How can a small helical protein hold on to the exposed face of a beta sheet, where oily side chains lie among hydroxyl groups and lysine charges? It must cover the greasy patches without stranding polar groups away from water. That is the problem posed by the DRBM domain of putative protein A464R from Paramecium bursaria Chlorella virus 1.

The target sequence is: NYKDRLLKHTRKVELPRPEFVSVFEKGGANPSFIVDVVINGQKISTGTGKSRKDAEQNASKIALHTMGV

The starting minibinder, 92 residues long, is: MSERKKKLVKKSEEIKDKIAKATSVEEALKLAVEVFEALSEADLPSDAFDEAFDILTEGTYLAEVNPKKAVPIYKIYLTKAINIIIEGLKKQ

Predicted starting complex, target first:
Amino acid sequence: NYKDRLLKHTRKVELPRPEFVSVFEKGGANPSFIVDVVINGQKISTGTGKSRKDAEQNASKIALHTMGV
Amino acid sequence: MSERKKKLVKKSEEIKDKIAKATSVEEALKLAVEVFEALSEADLPSDAFDEAFDILTEGTYLAEVNPKKAVPIYKIYLTKAINIIIEGLKKQ
């Protein structure tokens, strides 16, 4: 679970808790979600998905990659 | 084709032109959001929606993990997705 790994990593290295900020949401038959991971007020990554949860997982995956984790 | 769809086609073609002219990662990411918005407004059949959505998701991922090549990656993937949107709108 990439979101859990990101939360655990930021606690380990004493960074503020990541925020998951919605950039775009559309529900219905063809749902789309775009979520930013923000740490210390800085956008670290952007992820997309067909649910809020999927977008958060993808954004967390990219954030971990960017952080070298 | 309805006036709503004609306006969406025109908007989508304008986005396509902006994609072709994009030179920075910041500009390309803003255009990616515009393409996601256009996709949501187009009300495409599920198969066309899924195709465009998967292209956009892959493009965003590849650009984010390859920052040195992000602009060319966005230009390729955003162009593919916006073309699907335009063609899908014209078929309705």

Every structure and binding effect here is predicted by computation, not measured. Each candidate is compared with the best so far, the working design, and residues are the binder's unless assigned to the target.

What does glutamine in place of Val65, on helix 3, do? The starting design has no reliable placement on the target, so the valine has no known partners. Predicted binding is weaker. The candidate cannot be placed either, leaving no contacts to explain why, and valine stays.

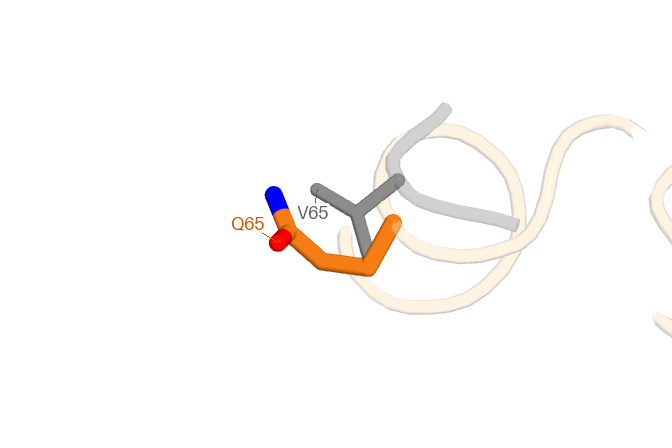
Glutamine (orange) in place of Val65 (gray), with no target residue (blue in close-ups) near enough to draw. Throughout, dashed lines are the polar contacts of just the one model drawn; some don't hold up in repeat predictions, and the text doesn't count them.

What about methionine in place of Asp50, on the same helix, whose partners are equally unknown? Computed binding goes down, and aspartate stays. The binder's placement remains uncertain, so a role for the lost charge is only a guess.

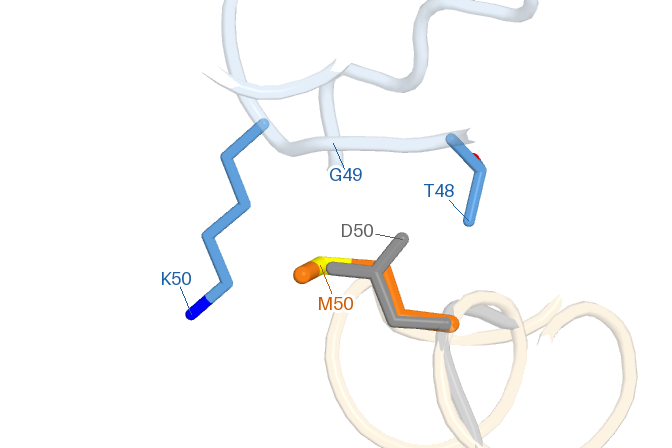
Methionine in place of Asp50, with target Thr48, Gly49 and Lys50.

How does glutamine in place of Phe49 fare, again on helix 3 with no contacts to go by? Predicted binding is far stronger, and this becomes the working design. The binder now takes a definite position, with Gln49 against target Asn30. An amide may suit that polar loop better than a bulky ring, at least among these neighbours.

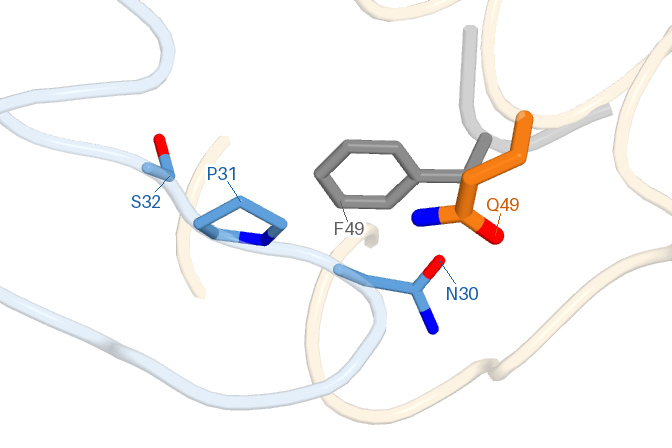
Glutamine in place of Phe49, with target Asn30, Pro31 and Ser32.

What follows from leucine in place of Asp43 and arginine in place of Glu64? The loop aspartate hydrogen-bonds to target Asn30; the helix 3 glutamate lies against target Ser45, Thr46 and Ile62, hydrogen-bonding to that threonine's backbone. Computed binding goes down sharply, and neither is kept. No dependable complex forms, perhaps because both hydrogen bonds are disturbed at once.

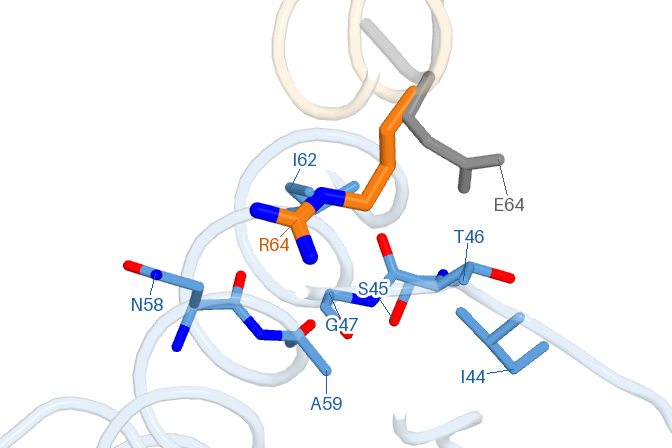
Arginine in place of Glu64, overlaid on the earlier complex near target Ser45, Thr46 and Ile62.

And tyrosine in place of both Leu29 and Phe36, with methionine in place of Glu64? On helix 2, Leu29 grazes target Lys43 and Thr46, and Phe36 covers target Phe24, Ile34 and Thr48; Glu64 holds the target's backbone. Predicted binding is weaker, so all three are dropped. Tyr29 meets target Thr46, while Tyr36 hydrogen-bonds to target Thr48 but leaves target Phe24. Met64 cannot make the backbone hydrogen bond, one plausible cost among several.

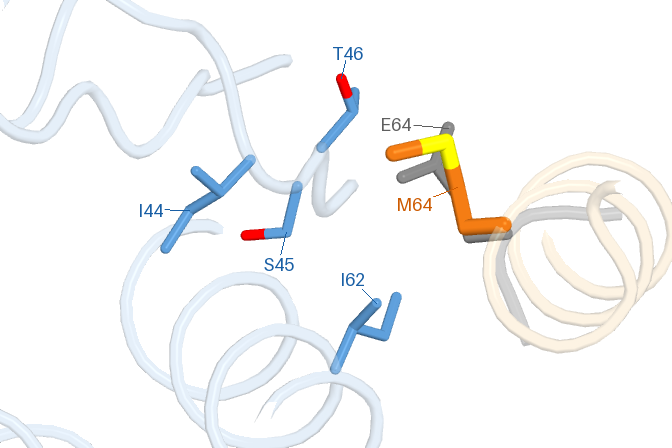
Methionine in place of Glu64, with target Ser45, Thr46 and Ile62.

What happens with threonine in place of Ser40 and tryptophan in place of Asp50? The helix 2 serine touches target Lys26 and hydrogen-bonds to the backbone of target Asn30; the aspartate forms a salt bridge with target Lys50. The pair makes predicted binding far weaker and is set aside. The binder loses its defined position, possibly through the broken charge pair, though threonine's extra methyl may contribute.

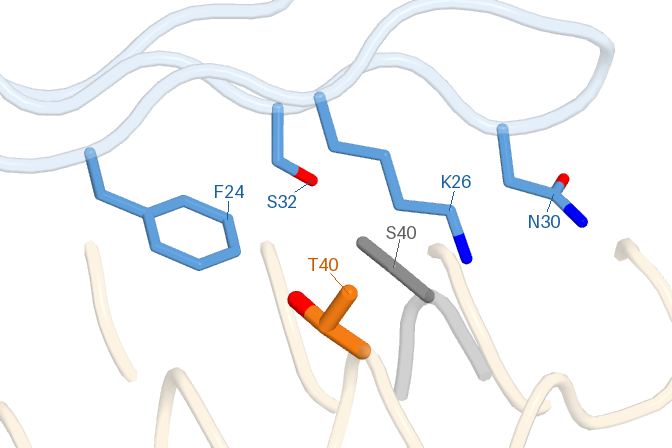
Threonine in place of Ser40, with target Phe24, Lys26 and Asn30.

What does methionine in place of Phe53 do, where the helix 3 ring rests on target Ser32, Gly49 and Lys50? Computed binding goes down steeply, and phenylalanine stays. The candidate has no trustworthy placement. Glycine leaves the target's backbone exposed, and this design may depend on a flat ring to cover it.

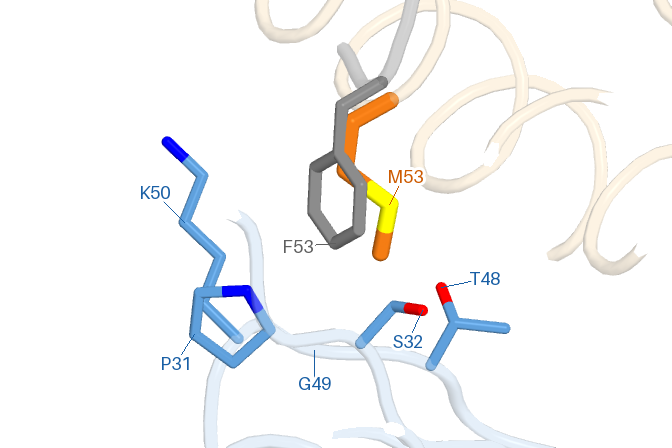
Methionine in place of Phe53, with target Ser32, Gly49 and Lys50.

How about arginine in place of Glu37 and methionine in place of Gln49? The glutamate, on helix 2, leans on target Phe24, and the glutamine on target Asn30. Predicted binding is much weaker, and the working design stands. With no credible complex to inspect, the charge reversal and the lost amide both remain suspects.

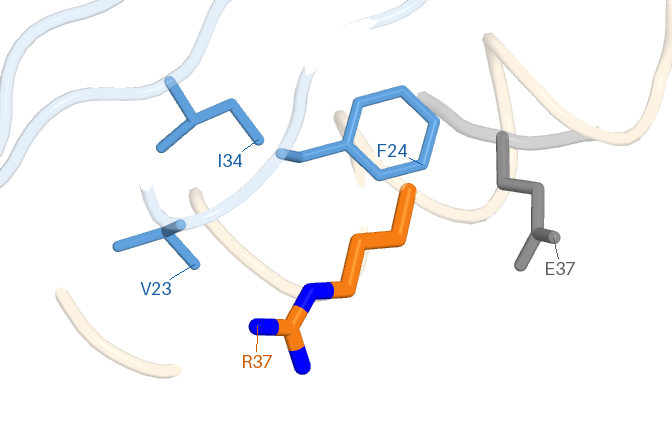
Arginine in place of Glu37, with target Val23, Phe24 and Ile34.

What comes of glutamine in place of Glu64, beside target Ser45, Thr46 and Ile62? Computed binding goes up, and the substitution is carried forward. Gln64 keeps the backbone hydrogen bond to target Thr46 and still lies against target Ile62. A neutral amide probably costs less to shield from water than a carboxylate, while offering a bond that methionine cannot.

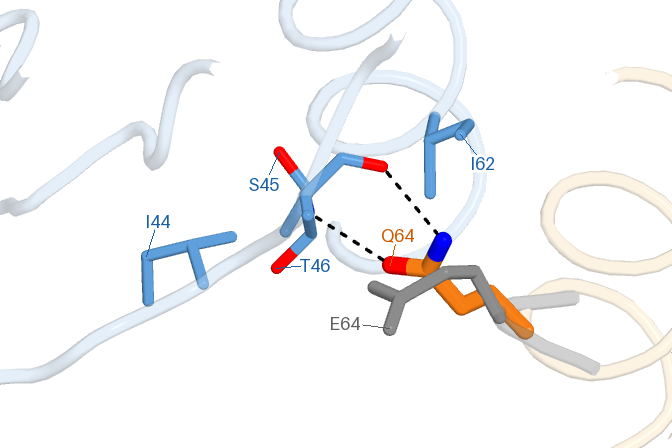
Glutamine in place of Glu64, with target Ser45, Thr46 and Ile62.

Where do methionine in place of Val33 and phenylalanine in place of Asp50 lead? The helix 2 valine contacts target Val23 and Ile34, and the aspartate pairs with target Lys50. Predicted binding is far weaker; neither is retained. The binder can no longer be placed reliably. Every replacement of Asp50 has accompanied a decline, which implicates the salt bridge, although Met33 could also crowd the sheet.

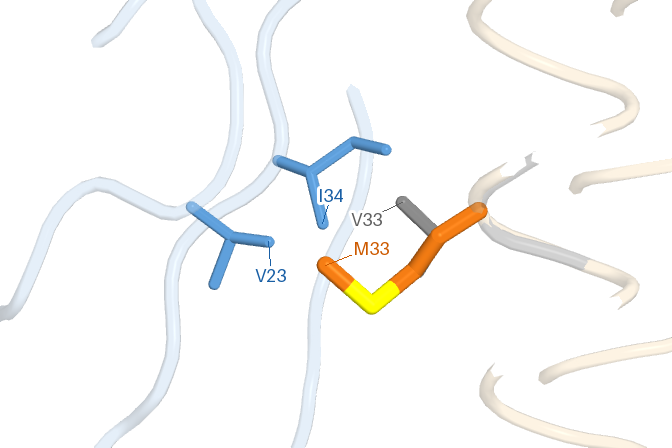
Methionine in place of Val33, overlaid on the earlier complex near target Val23 and Ile34.

With Gln64 present, what does methionine in place of Phe53 do? The ring still sits on target Ser32, Gly49 and Lys50. Once more computed binding goes down a long way, and the ring stays. Met53 reaches target Ser32 and Lys50 but misses target Gly49, and Asp43 loses its hydrogen bond to target Asn30, suggesting a looser fit.

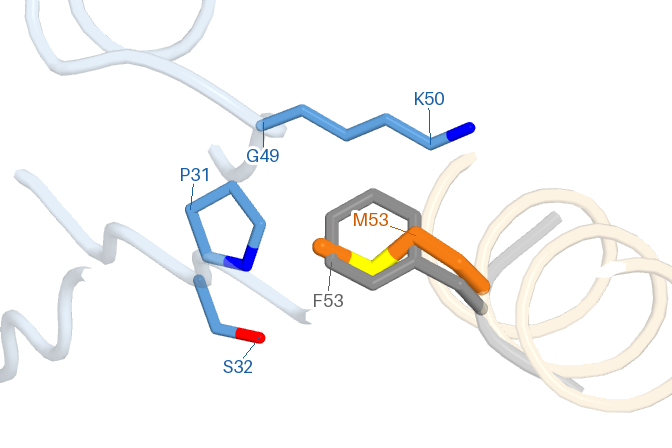
Methionine in place of Phe53, with target Pro31, Ser32, Gly49 and Lys50.

What of methionine in place of both Phe36 and Phe53, with phenylalanine in place of Gln49? Here Phe36 touches target Ile34 and Thr48, Gln49 touches target Asn30, and Phe53 covers target Ser32, Gly49 and Lys50. Predicted binding is stronger, and all three enter the working design. Met36 adds target Phe24 and Ser32, Phe49 adds target Pro31 and Lys50, and Met53 now reaches target Gly49. The backbone of Leu44 takes over from Asp43 in hydrogen-bonding to target Asn30. Since Phe49 and Met53 fare poorly in earlier settings, the three probably fit as a group, and none earns the credit alone.

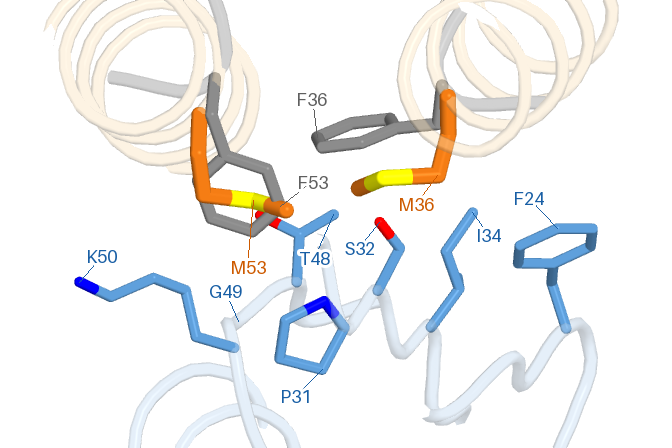
Methionine in place of Phe36 and Phe53, with target Phe24, Ser32, Ile34, Thr48 and Gly49.

How do leucine in place of Ala32 and glutamate in place of Asp43 fare? The helix 2 alanine has no lasting target contact, and the aspartate now only brushes target Asn30. Computed binding goes up, and both are kept. Leu32 reaches target Ile34 and Thr48, and the Glu43 backbone hydrogen-bonds to target Asn30. Together these may outweigh the lost contact of Val33 with target Ile34 and the lost hydrogen bond of Ser40 with target Lys26.

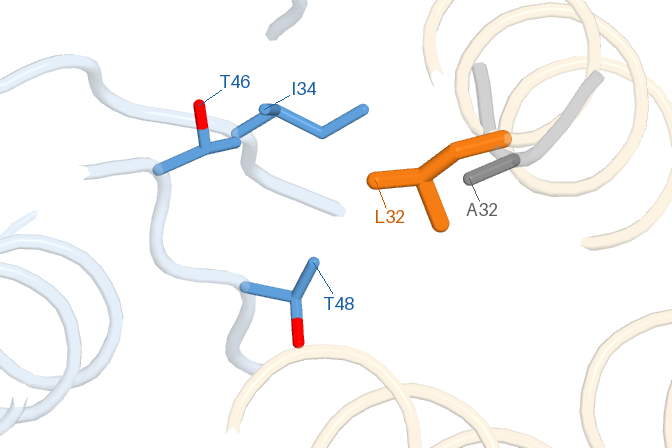
Leucine in place of Ala32, with target Ile34, Thr46 and Thr48.

What about phenylalanine in place of Met36 and valine in place of Thr60? The methionine spans target Phe24, Ser32, Ile34 and Thr48; the helix 3 threonine skims target Thr46, Thr48 and Ile62. Predicted binding is about the same, so the working design stands. Phe36 keeps methionine's partners, and Val60 settles against target Thr48 as Leu32 leaves it, possibly an even trade.

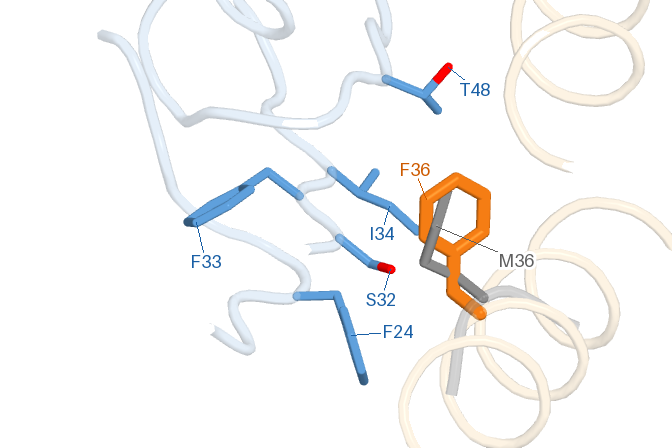
Phenylalanine in place of Met36, with target Phe24, Ser32, Ile34 and Thr48.

What does arginine in place of Glu41 do, where helix 2 just grazes target Lys26? Computed binding holds roughly level, and glutamate stays. Arginine makes the same glancing contact, probably too peripheral for its charge to matter.

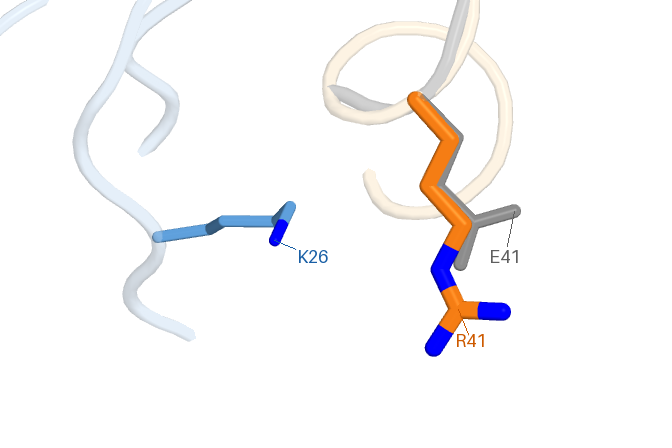
Arginine in place of Glu41, with target Lys26.

And proline in place of Leu39, a helix 2 residue in faint contact with target Asn30 and Ser32? Predicted binding is weaker, and leucine stays. Pro39 only brushes target Asn30, and neighbouring Ser40 loses contact with target Phe24. Lacking a backbone amide hydrogen, proline probably disturbs the helix.

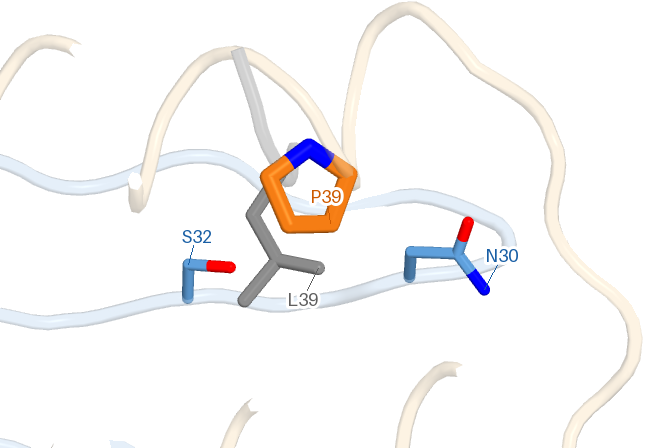
Proline in place of Leu39, with target Asn30 and Ser32.

The best design of the series differs from the start by Leu32, Met36, Glu43, Met53 and Gln64. Its interface is confidently modelled, and its predicted binding is far stronger than the start's.

Its sequence is: MSERKKKLVKKSEEIKDKIAKATSVEEALKLLVEVMEALSEAELPSDAFDEAMDILTEGTYLAQVNPKKAVPIYKIYLTKAINIIIEGLKKQ

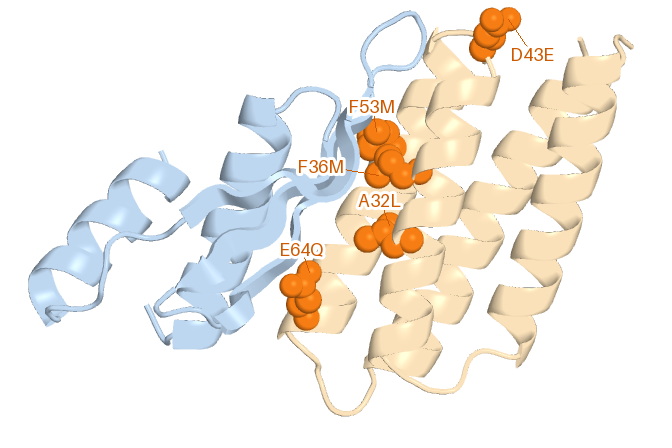
The whole final complex, with the target pale blue, the binder pale orange and side chains that differ from the start as orange spheres.

What, then, does this target want? The predictions favor hydrophobic side chains at binder positions 32 and 36 over target Ile34 and Thr48, with Glu37 and Ser40 against target Phe24 and the backbone at 43 and 44 hydrogen-bonding to target Asn30. On helix 3, they favor Phe49 and Met53 together in the repacked interface, aspartate at 50 facing target Lys50, and a neutral amide at 64 for the backbone of target Thr46. Thr57 hydrogen-bonds to target Thr48, while Tyr61 and Val65 cover target Lys61, Ile62 and His65.

They disfavor hydrophobic replacements for Asp50, glutamine at 65, proline at 39, and methionine at 53 introduced alone. Around target Gly49, the preferred side chain appears to depend on its neighbours, so binder positions 36, 49 and 53 are best judged together.